# Antibody Fv variants against a Thermoprotei archaeon RelE/ParE toxin

The target was a type II toxin-antitoxin system RelE/ParE family toxin: MRLEIEFTKSALKDLKSLPRDIQERVIGVLLRIRSNPYRYSKKLAGTDFYKVRVGDYRIINWISDKIYVLKIAHRKKIYRYF

The starting Fv, with heavy (HC) and light (LC) chains each numbered sequentially, was: VH: EVQLEQSGAELMKPGASVKISCKATGYSLIFSSIEWIKQRPGHSLEWIGEIDPGEGNTYYNEKVKGKVTFTADASSNTAYMQLSSLTSEDSAVYYCARGTYILDYWGQGTTLTVSS VL: DIELTQSPATLSVTPGDSVSLSCRASQSVSVMFHWYQQKSHESPRLLIKYAYLQESGIPSRFSGSGSGTDFTLSINSVETEDFGVYFCQQDQGNSKTFGGGTKLDIK

The two are predicted to dock like this:
């Protein structure tokens, strides 16, 4: 059983701003973790959010009935959004 | 180059079983799912299901429950789909496709004709 | 299952025309949505993946847009090799589903 994936409007904008090869990798990683997202994601301390690594970028997800992609940013900038 | 080569056309009687093969070349089958798609004349494409040979998992469309069985043989780099209790509704072209997450490479199709 | 409705069923055009093909999902599929081309007597060929990403080797005249429920495949300046049937497909639900297809015919 795999969870569906949803991008917020902001996260979709983030995705489309990435280099083309990173866009494909981000989507591929999200699809790979759908069956067991908690196993392949790291919980951010002090939050209900989860982080997935793609090269120098980080995907921030809220995992509930679906995987909600909230933000995608470079690892050096990700903390600015929390 | 990635290629998927399917077994040849089949003419079968109602009630029989048939096994269609899909041989992968250019990559190892254990690194991607193989997905199976049905296309009847004048109809759209219908997803049958997938096998992940590396994990050993199979997933079937609920509409084909009990009709279809997927297997794979890593040593021959070949996936198989078996259809049982054939009826005229099973007459179609059947495709295998490589499906890590999208169907990027497709086999040439195997025509199955079920007639009395 | 998530239903995909393609429109129009047939689109007649002259080479050189620009066209748009529509596909609507019964519920959100996000960007888990793809376009395929099937020419007569051939297997389907992937054109656009994840709503907007062009597959390698596909001419730049093909582009995709949309997210959620409404998707468009655009072909700028149709060439004679582009005639055939175009299918949309979603991979968000538990089962993959395809649209009914849009046939692109010469006018």
């Amino acid at each position: 059983m795999r969870l569906e994936i949803e991008f917020t409007k902001s996260a979709l904008k983030d995705l489309k701003s990435l280099p083309r090869d990173i866009q494909e990798r981000v989507i591929g990683v999200l699809l790979r973790i759908r069956s067991n997202p908690y196993r392949y994601s790291k919980k951010l301390a002090g939050t209900d959010f989860y982080k997935v690594r793609v090269g120098d970028y980080r995907i921030i997800n809220w995992i509930s009935d679906k995987i909600y992609v909230l933000k995608i940013a470079h690892r050096k900038k990700i903390y600015r959004y929390f | 180059e990635v290629q998927l080569e399917q077994s040849g056309a089949e003419l079968m009687k109602p009630g029989a079983s048939v096994k269609i093969s899909c041989k992968a070349t250019g990559y190892s089958l254990i690194f991607s799912s193989i997905e199976w798609i049905k296309q009847r004349p004048g109809h759209s494409l219908e997803w049958i299901g997938e096998i992940d040979p590396g994990e050993g998992n199979t997933y079937y469309n609920e509409k084909v429950k009990g009709k279809v069985t997927f297997t794979a043989d890593a040593s021959s780099n070949t996936a198989y789909m078996q259809l049982s209790s054939l009826t005229s509704e099973d007459s179609a072209v059947y495709y295998c496709a490589r499906g890590t997450y999208i169907l990027d490479y497709w086999g040439q199709g195997t025509t199955l004709t079920v007639s009395s | 299952d998530i239903e995909l409705t393609q429109s129009p069923a047939t689109l007649s055009v002259t080479p050189g025309d620009s066209v748009s093909l529509s596909c609507r999902a019964s519920q959100s599929v996000s960007v888990m949505f793809h376009w395929y081309q099937q020419k007569s007597h051939e297997s389907p060929r992937l054109l656009i993946k994840y709503a907007y990403l062009q597959e390698s080797g596909i001419p730049s005249r093909f582009s995709g847009s949309g997210s959620g429920t409404d998707f468009t495949l655009s072909i700028n300046s149709v060439e004679t090799e582009d005639f055939g049937v175009y299918f949309c497909q979603q991979d968000q639900g538990n089962s993959k589903t395809f649209g009914g297809g849009t046939k692109l015919d010469i006018k």

All structures and effects on binding were computed rather than measured, so they are plausible estimates at best.

## 1. LC S30->K

In short, predicted binding with LC S30->K was far worse than with the starting design, the first template. This CDR-L1 serine had only grazed target I5, E6 and F7. With lysine, the Fv could not be placed reliably, perhaps because a long side chain lacked room.

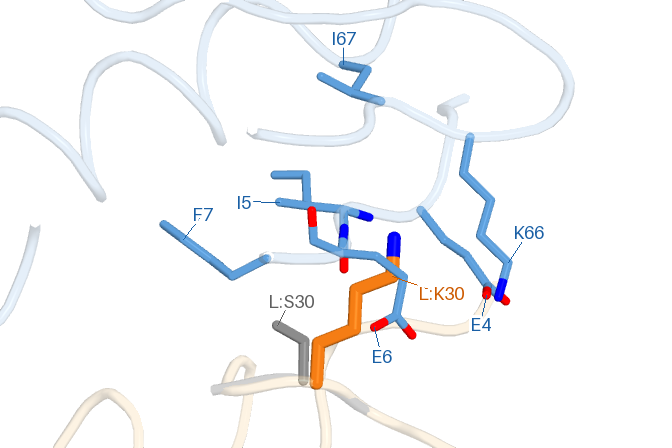
LC S30->K overlaid on the template's pose, with the old side chain gray, the new one orange and target residues, including I5, E6 and F7, blue. Each close-up shows one of several predicted models, with close polar atoms joined by dashes; the text counts only contacts that most of the models share.

## 2. LC Y52->F

The LC Y52->F variant was predicted to engage the target about as strongly as the template, and was not kept. In CDR-L2, phenylalanine still lay against target K16 but lost the tyrosine's packing and hydrogen bond with Q23, suggesting that these contributed little.

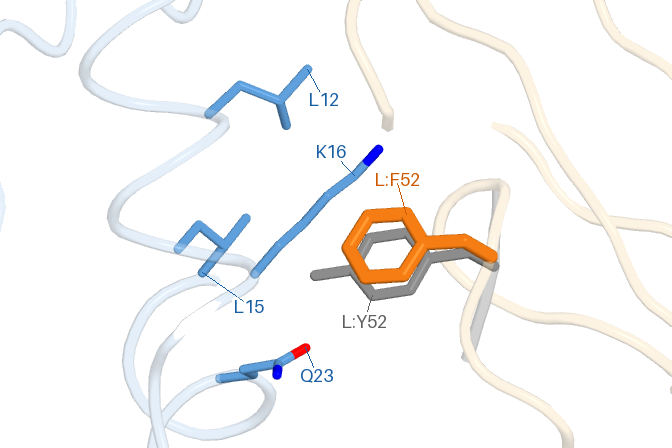
LC Y52->F beside target K16 and Q23.

## 3. LC S30->L

Here is what LC S30->L did: it sharply lowered predicted affinity. The serine's light contact with target I5, E6 and F7 gave way to an uncertain complex. Since uncharged leucine fared like lysine, size seemed a likelier cause than charge.

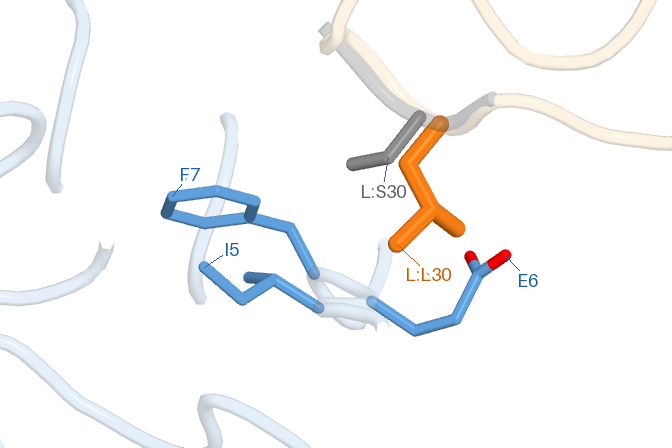
LC S30->L overlaid on the template's pose, near target I5, E6 and F7.

## 4. LC Q92->Y

With LC Q92->Y present, the binder's modelled hold loosened greatly. The CDR-L3 glutamine had rested against target E4 and hydrogen-bonded to the I5 backbone. Tyrosine gave no dependable binding arrangement, possibly because its rigid ring could not reproduce the flexible amide's bond.

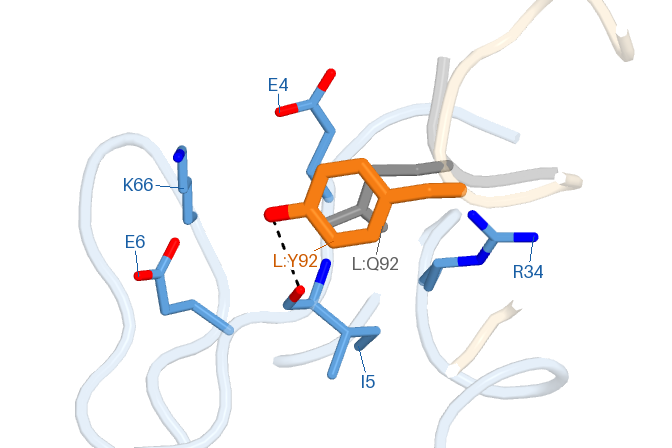
LC Q92->Y near target E4, I5 and R34.

## 5. LC L53->M

Following LC L53->M, the Fv was predicted to bind more tightly, and this variant became the template. The CDR-L2 leucine had packed against target R20 and E24; methionine kept both and added Q23. Its longer, unbranched chain probably fitted better along the aliphatic parts of these polar helix residues.

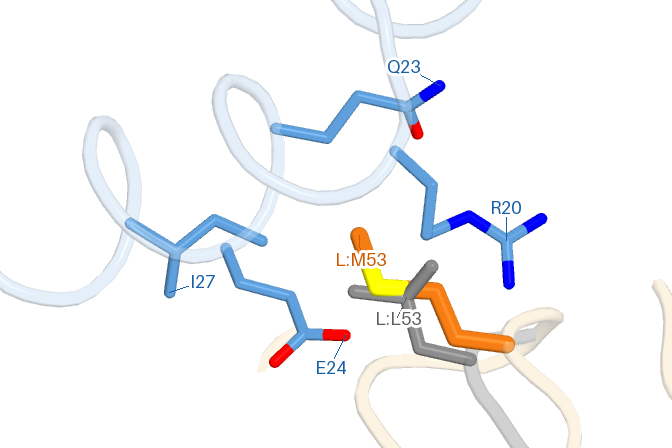
LC L53->M beside target R20, Q23 and E24.

## 6. LC M32->A + LC Q92->N

LC M32->A + LC Q92->N yielded a far looser predicted binder. The CDR-L1 methionine had covered hydrophobic target I5, I27 and L31, while the glutamine met E4 and the I5 backbone. No reliable complex emerged. Both shorter side chains may have fallen out of reach, but their effects could not be separated.

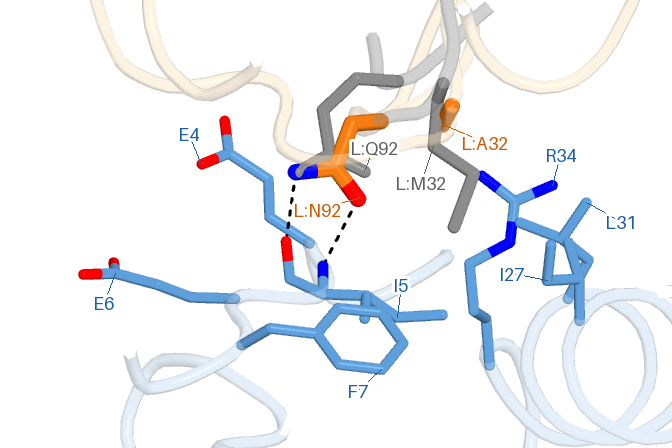
LC M32->A + LC Q92->N near target E4, I5, I27 and L31.

## 7. LC V31->Y

The computed verdict on LC V31->Y was simple: much worse. Valine in CDR-L1 had sat against target F7, and tyrosine left the Fv's placement uncertain. A site suited to a compact hydrophobic group may have been too tight for a ring.

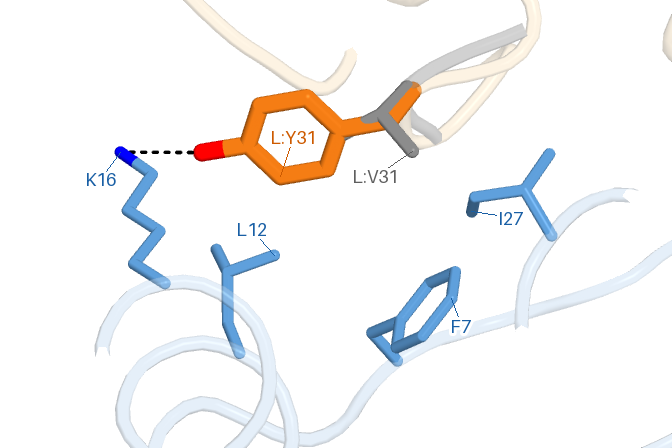
LC V31->Y near target F7, L12 and K16.

## 8. HC Y101->G

The HC Y101->G variant was expected to engage the target less strongly than the template. The CDR-H3 tyrosine had lain across target L31 and R32, whereas glycine only brushed L31. Losing the ring's broad contact with the helix probably explained the drop.

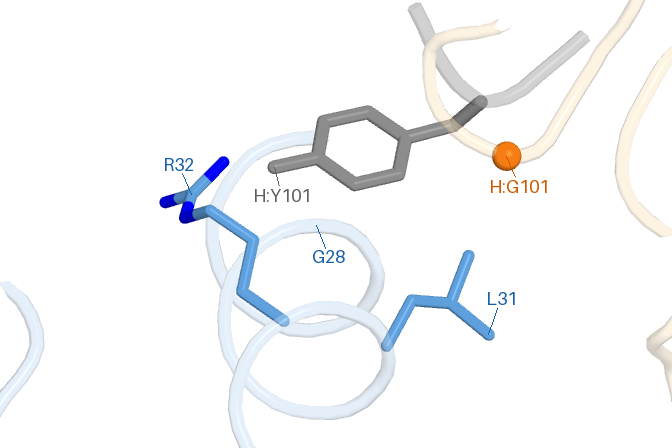
HC Y101->G beside target G28, L31 and R32.

## 9. LC G93->D

LC G93->D cut predicted affinity steeply. The CDR-L3 glycine had made marginal contact with target R2. Although aspartate offered that arginine an opposite charge, no trustworthy complex resulted. The loop may have needed glycine's small size or backbone freedom.

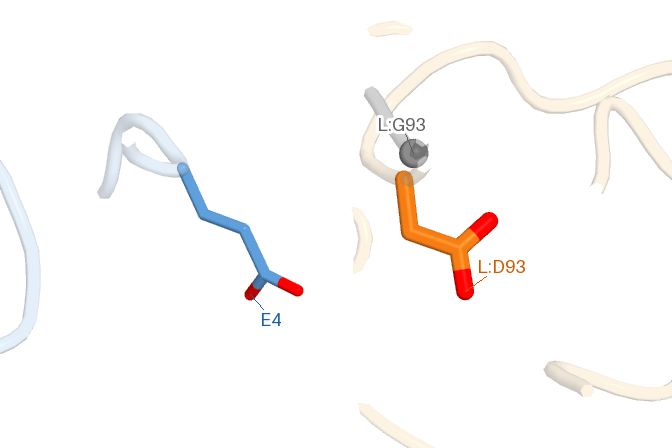
LC G93->D near target E4.

## 10. LC Y50->W

With LC Y50->W in place, the predicted hold stayed about the same, and the template kept tyrosine. Either ring at this CDR-L2 position covered target I27 and L31. Tryptophan reached no new partner, and LC M32 lost its contact with target I27, perhaps offsetting any benefit of the larger ring.

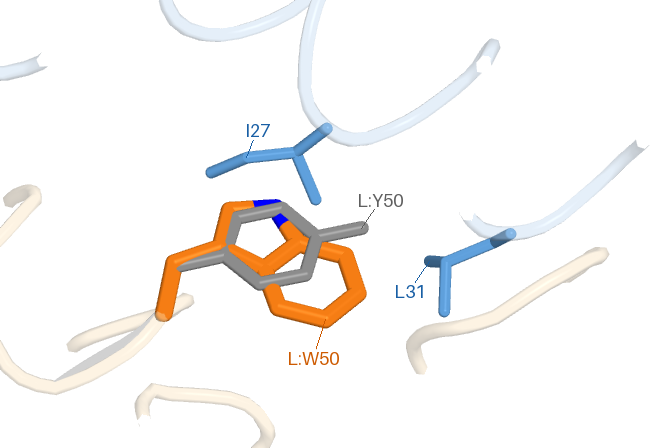
LC Y50->W beside target I27 and L31.

## 11. LC S30->R

After LC S30->R, the Fv was expected to bind far less tightly. In this template the serine rested against target E6. Arginine might have paired with that glutamate, yet the model found no convincing placement, again pointing to limited space.

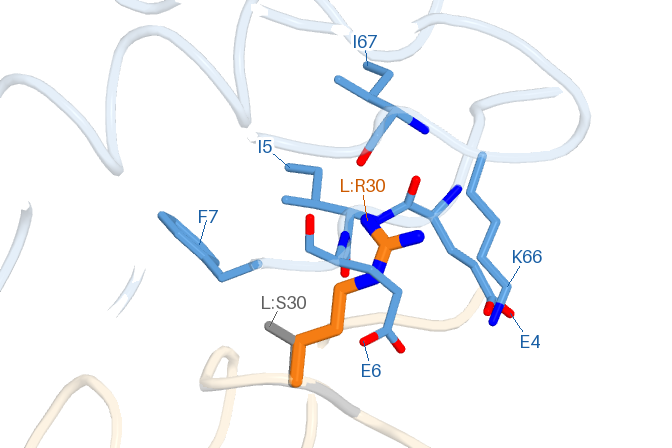
LC S30->R overlaid on the template's pose, near target E4, E6 and K66.

## 12. LC V31->F

Applied to the template, LC V31->F gave a much weaker predicted binder. Valine's packing against target F7 was replaced by an unresolved binding mode. Since phenylalanine fared like tyrosine, the ring's bulk was a likelier obstacle than the hydroxyl.

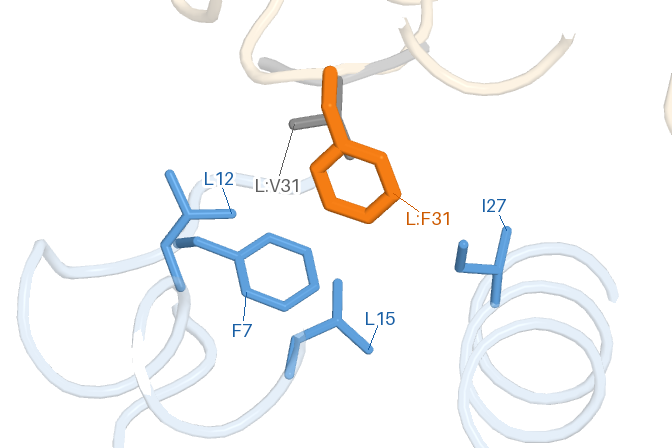
LC V31->F near target F7, L12 and L15.

## 13. LC M32->L

In a word, the prediction for LC M32->L was better, and the swap joined the template. Methionine had touched target I5, I27 and L31, while leucine kept only L31, so the contacts did not explain the gain. Leucine's lower flexibility may have suited this hydrophobic patch.

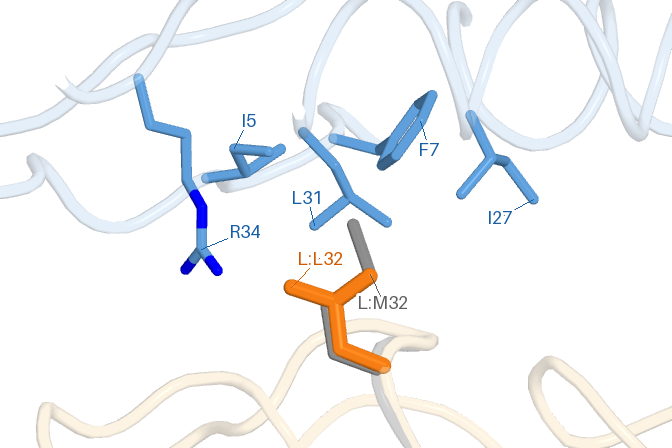
LC M32->L near target I5, I27 and L31.

## 14. HC I102->P

In the model, the HC I102->P variant engaged the target about as strongly as the template, and it was not carried forward. Neither residue at this CDR-H3 position made lasting contact with the target. Neighbouring HC Y101 gained a hydrogen bond to target R2, without evident benefit.

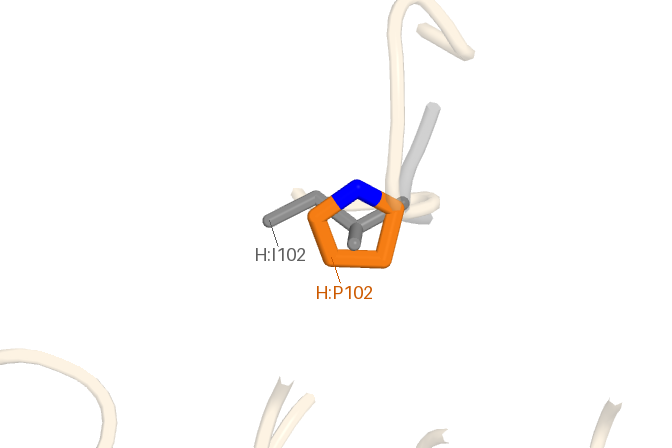
HC I102->P, with no target residue near enough to show.

## 15. HC Y101->K + LC S28->A

Here is what HC Y101->K + LC S28->A did: it greatly reduced computed affinity. The tyrosine had covered target L31 and R32, and the CDR-L1 serine had hydrogen-bonded to target E6. The variant could not be positioned with confidence. Alanine lacked the bonding hydroxyl and lysine may have repelled target R32, but neither swap was tested alone.

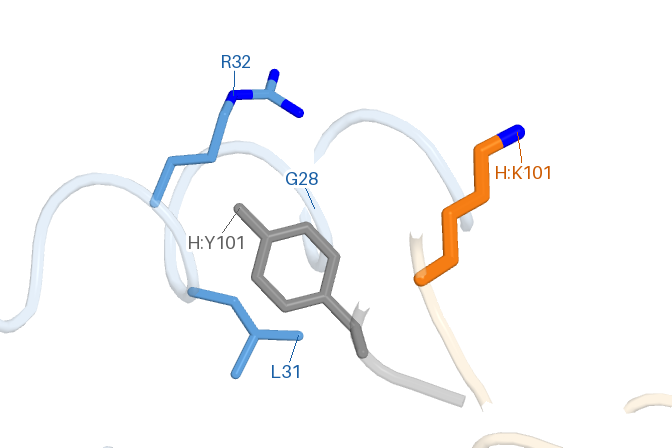
HC Y101->K overlaid on the template's pose, near target G28, L31 and R32.

## 16. HC Y101->P

Once HC Y101->P was present, the predicted hold loosened. Proline kept the tyrosine's packing against target L31 but lost R32. As with glycine, a smaller residue apparently covered too little of the helix, though altered loop shape could also have mattered.

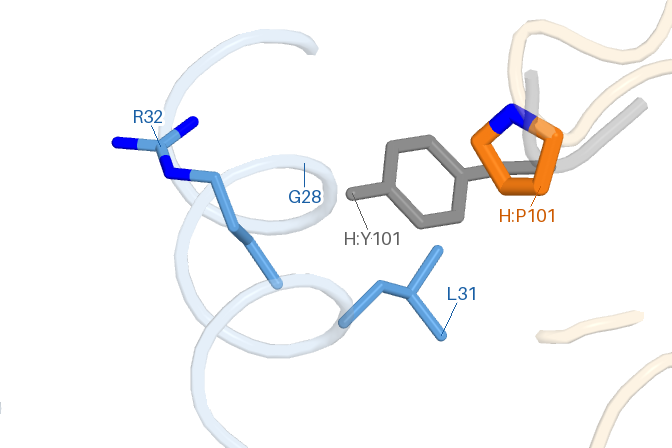
HC Y101->P beside target G28, L31 and R32.

## 17. LC S30->P + LC N94->Y

Following LC S30->P + LC N94->Y, modelled binding was far weaker. The serine had skimmed target I5, E6 and F7, and the CDR-L3 asparagine had just reached target R2. The new complex was too uncertain to read. Proline may have distorted CDR-L1, but a cost from tyrosine could not be excluded.

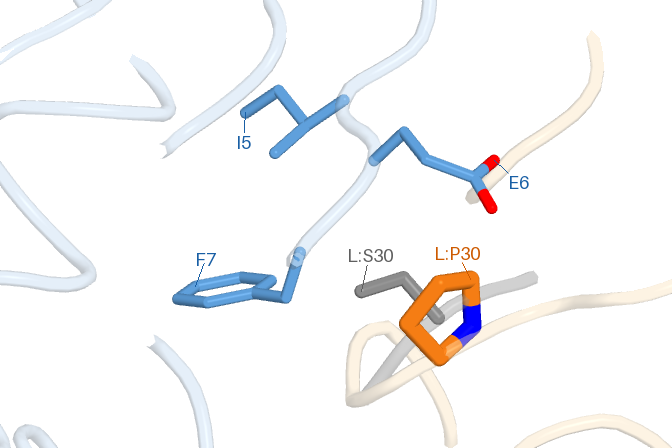
LC S30->P near target I5, E6 and F7.

## 18. LC D91->I + LC N94->L

LC D91->I + LC N94->L yielded a far tighter predicted binder, and both CDR-L3 swaps were kept. Isoleucine retained the aspartate's backbone hydrogen bond to target R34 and added packing against L31. Leucine, like asparagine, only grazed target R2. Elsewhere, LC K49 and LC Y50 gained packing against target E24. Replacing a charge with a hydrophobic group beside target L31 plausibly helped, although neither swap could be credited alone.

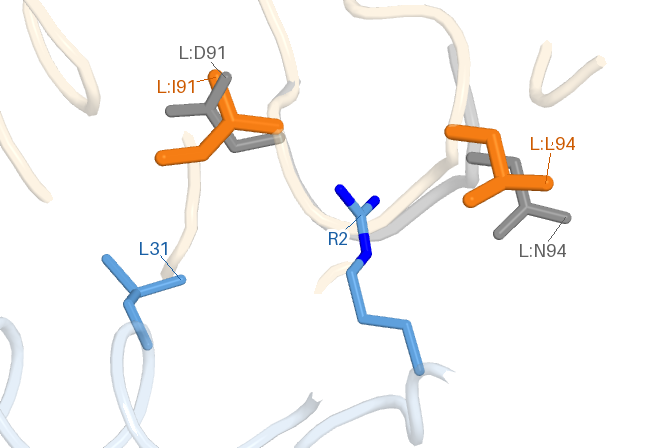
LC D91->I + LC N94->L near target R2 and L31.

## The best design and what the predictions favored

The best design carried LC M32->L + LC L53->M + LC D91->I + LC N94->L, had a confidently modelled interface, and was predicted to bind far better than the start: VH: EVQLEQSGAELMKPGASVKISCKATGYSLIFSSIEWIKQRPGHSLEWIGEIDPGEGNTYYNEKVKGKVTFTADASSNTAYMQLSSLTSEDSAVYYCARGTYILDYWGQGTTLTVSS VL: DIELTQSPATLSVTPGDSVSLSCRASQSVSVLFHWYQQKSHESPRLLIKYAYMQESGIPSRFSGSGSGTDFTLSINSVETEDFGVYFCQQIQGLSKTFGGGTKLDIK

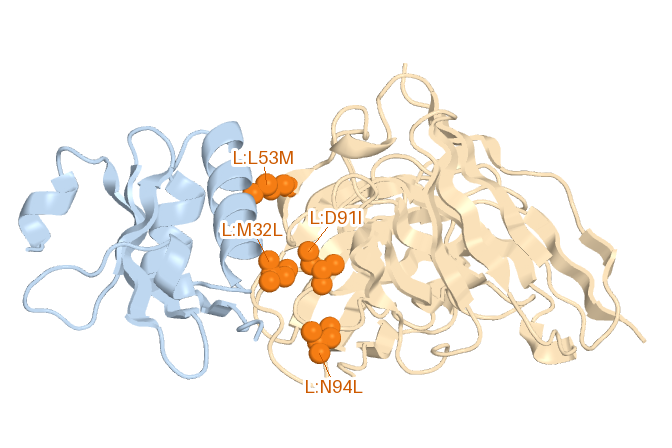
The final complex, with the target pale blue, the binder pale orange and the changed side chains as orange spheres.

The predictions favored hydrophobic cover around target I27 and L31: leucine at LC 32, an aromatic ring at LC 50, tyrosine at HC 101 and isoleucine at LC 91, the last tested only alongside leucine at LC 94. Along the same target helix, they preferred methionine at LC 53 against R20, Q23 and E24, and accepted tyrosine or phenylalanine at LC 52. Framework LC K49, never varied, formed a salt bridge with target E24.

Against target residues E4 to F7, they favored the original small or polar side chains: serine at LC 30, valine at LC 31 and glutamine at LC 92, with glycine beside it at LC 93. LC S28 supplied a hydrogen bond there, though its value was never isolated. The changes to avoid, by these predictions, were extra bulk at LC 30 or 31, tyrosine at LC 92, aspartate at LC 93 and loss of the aromatic ring at HC 101.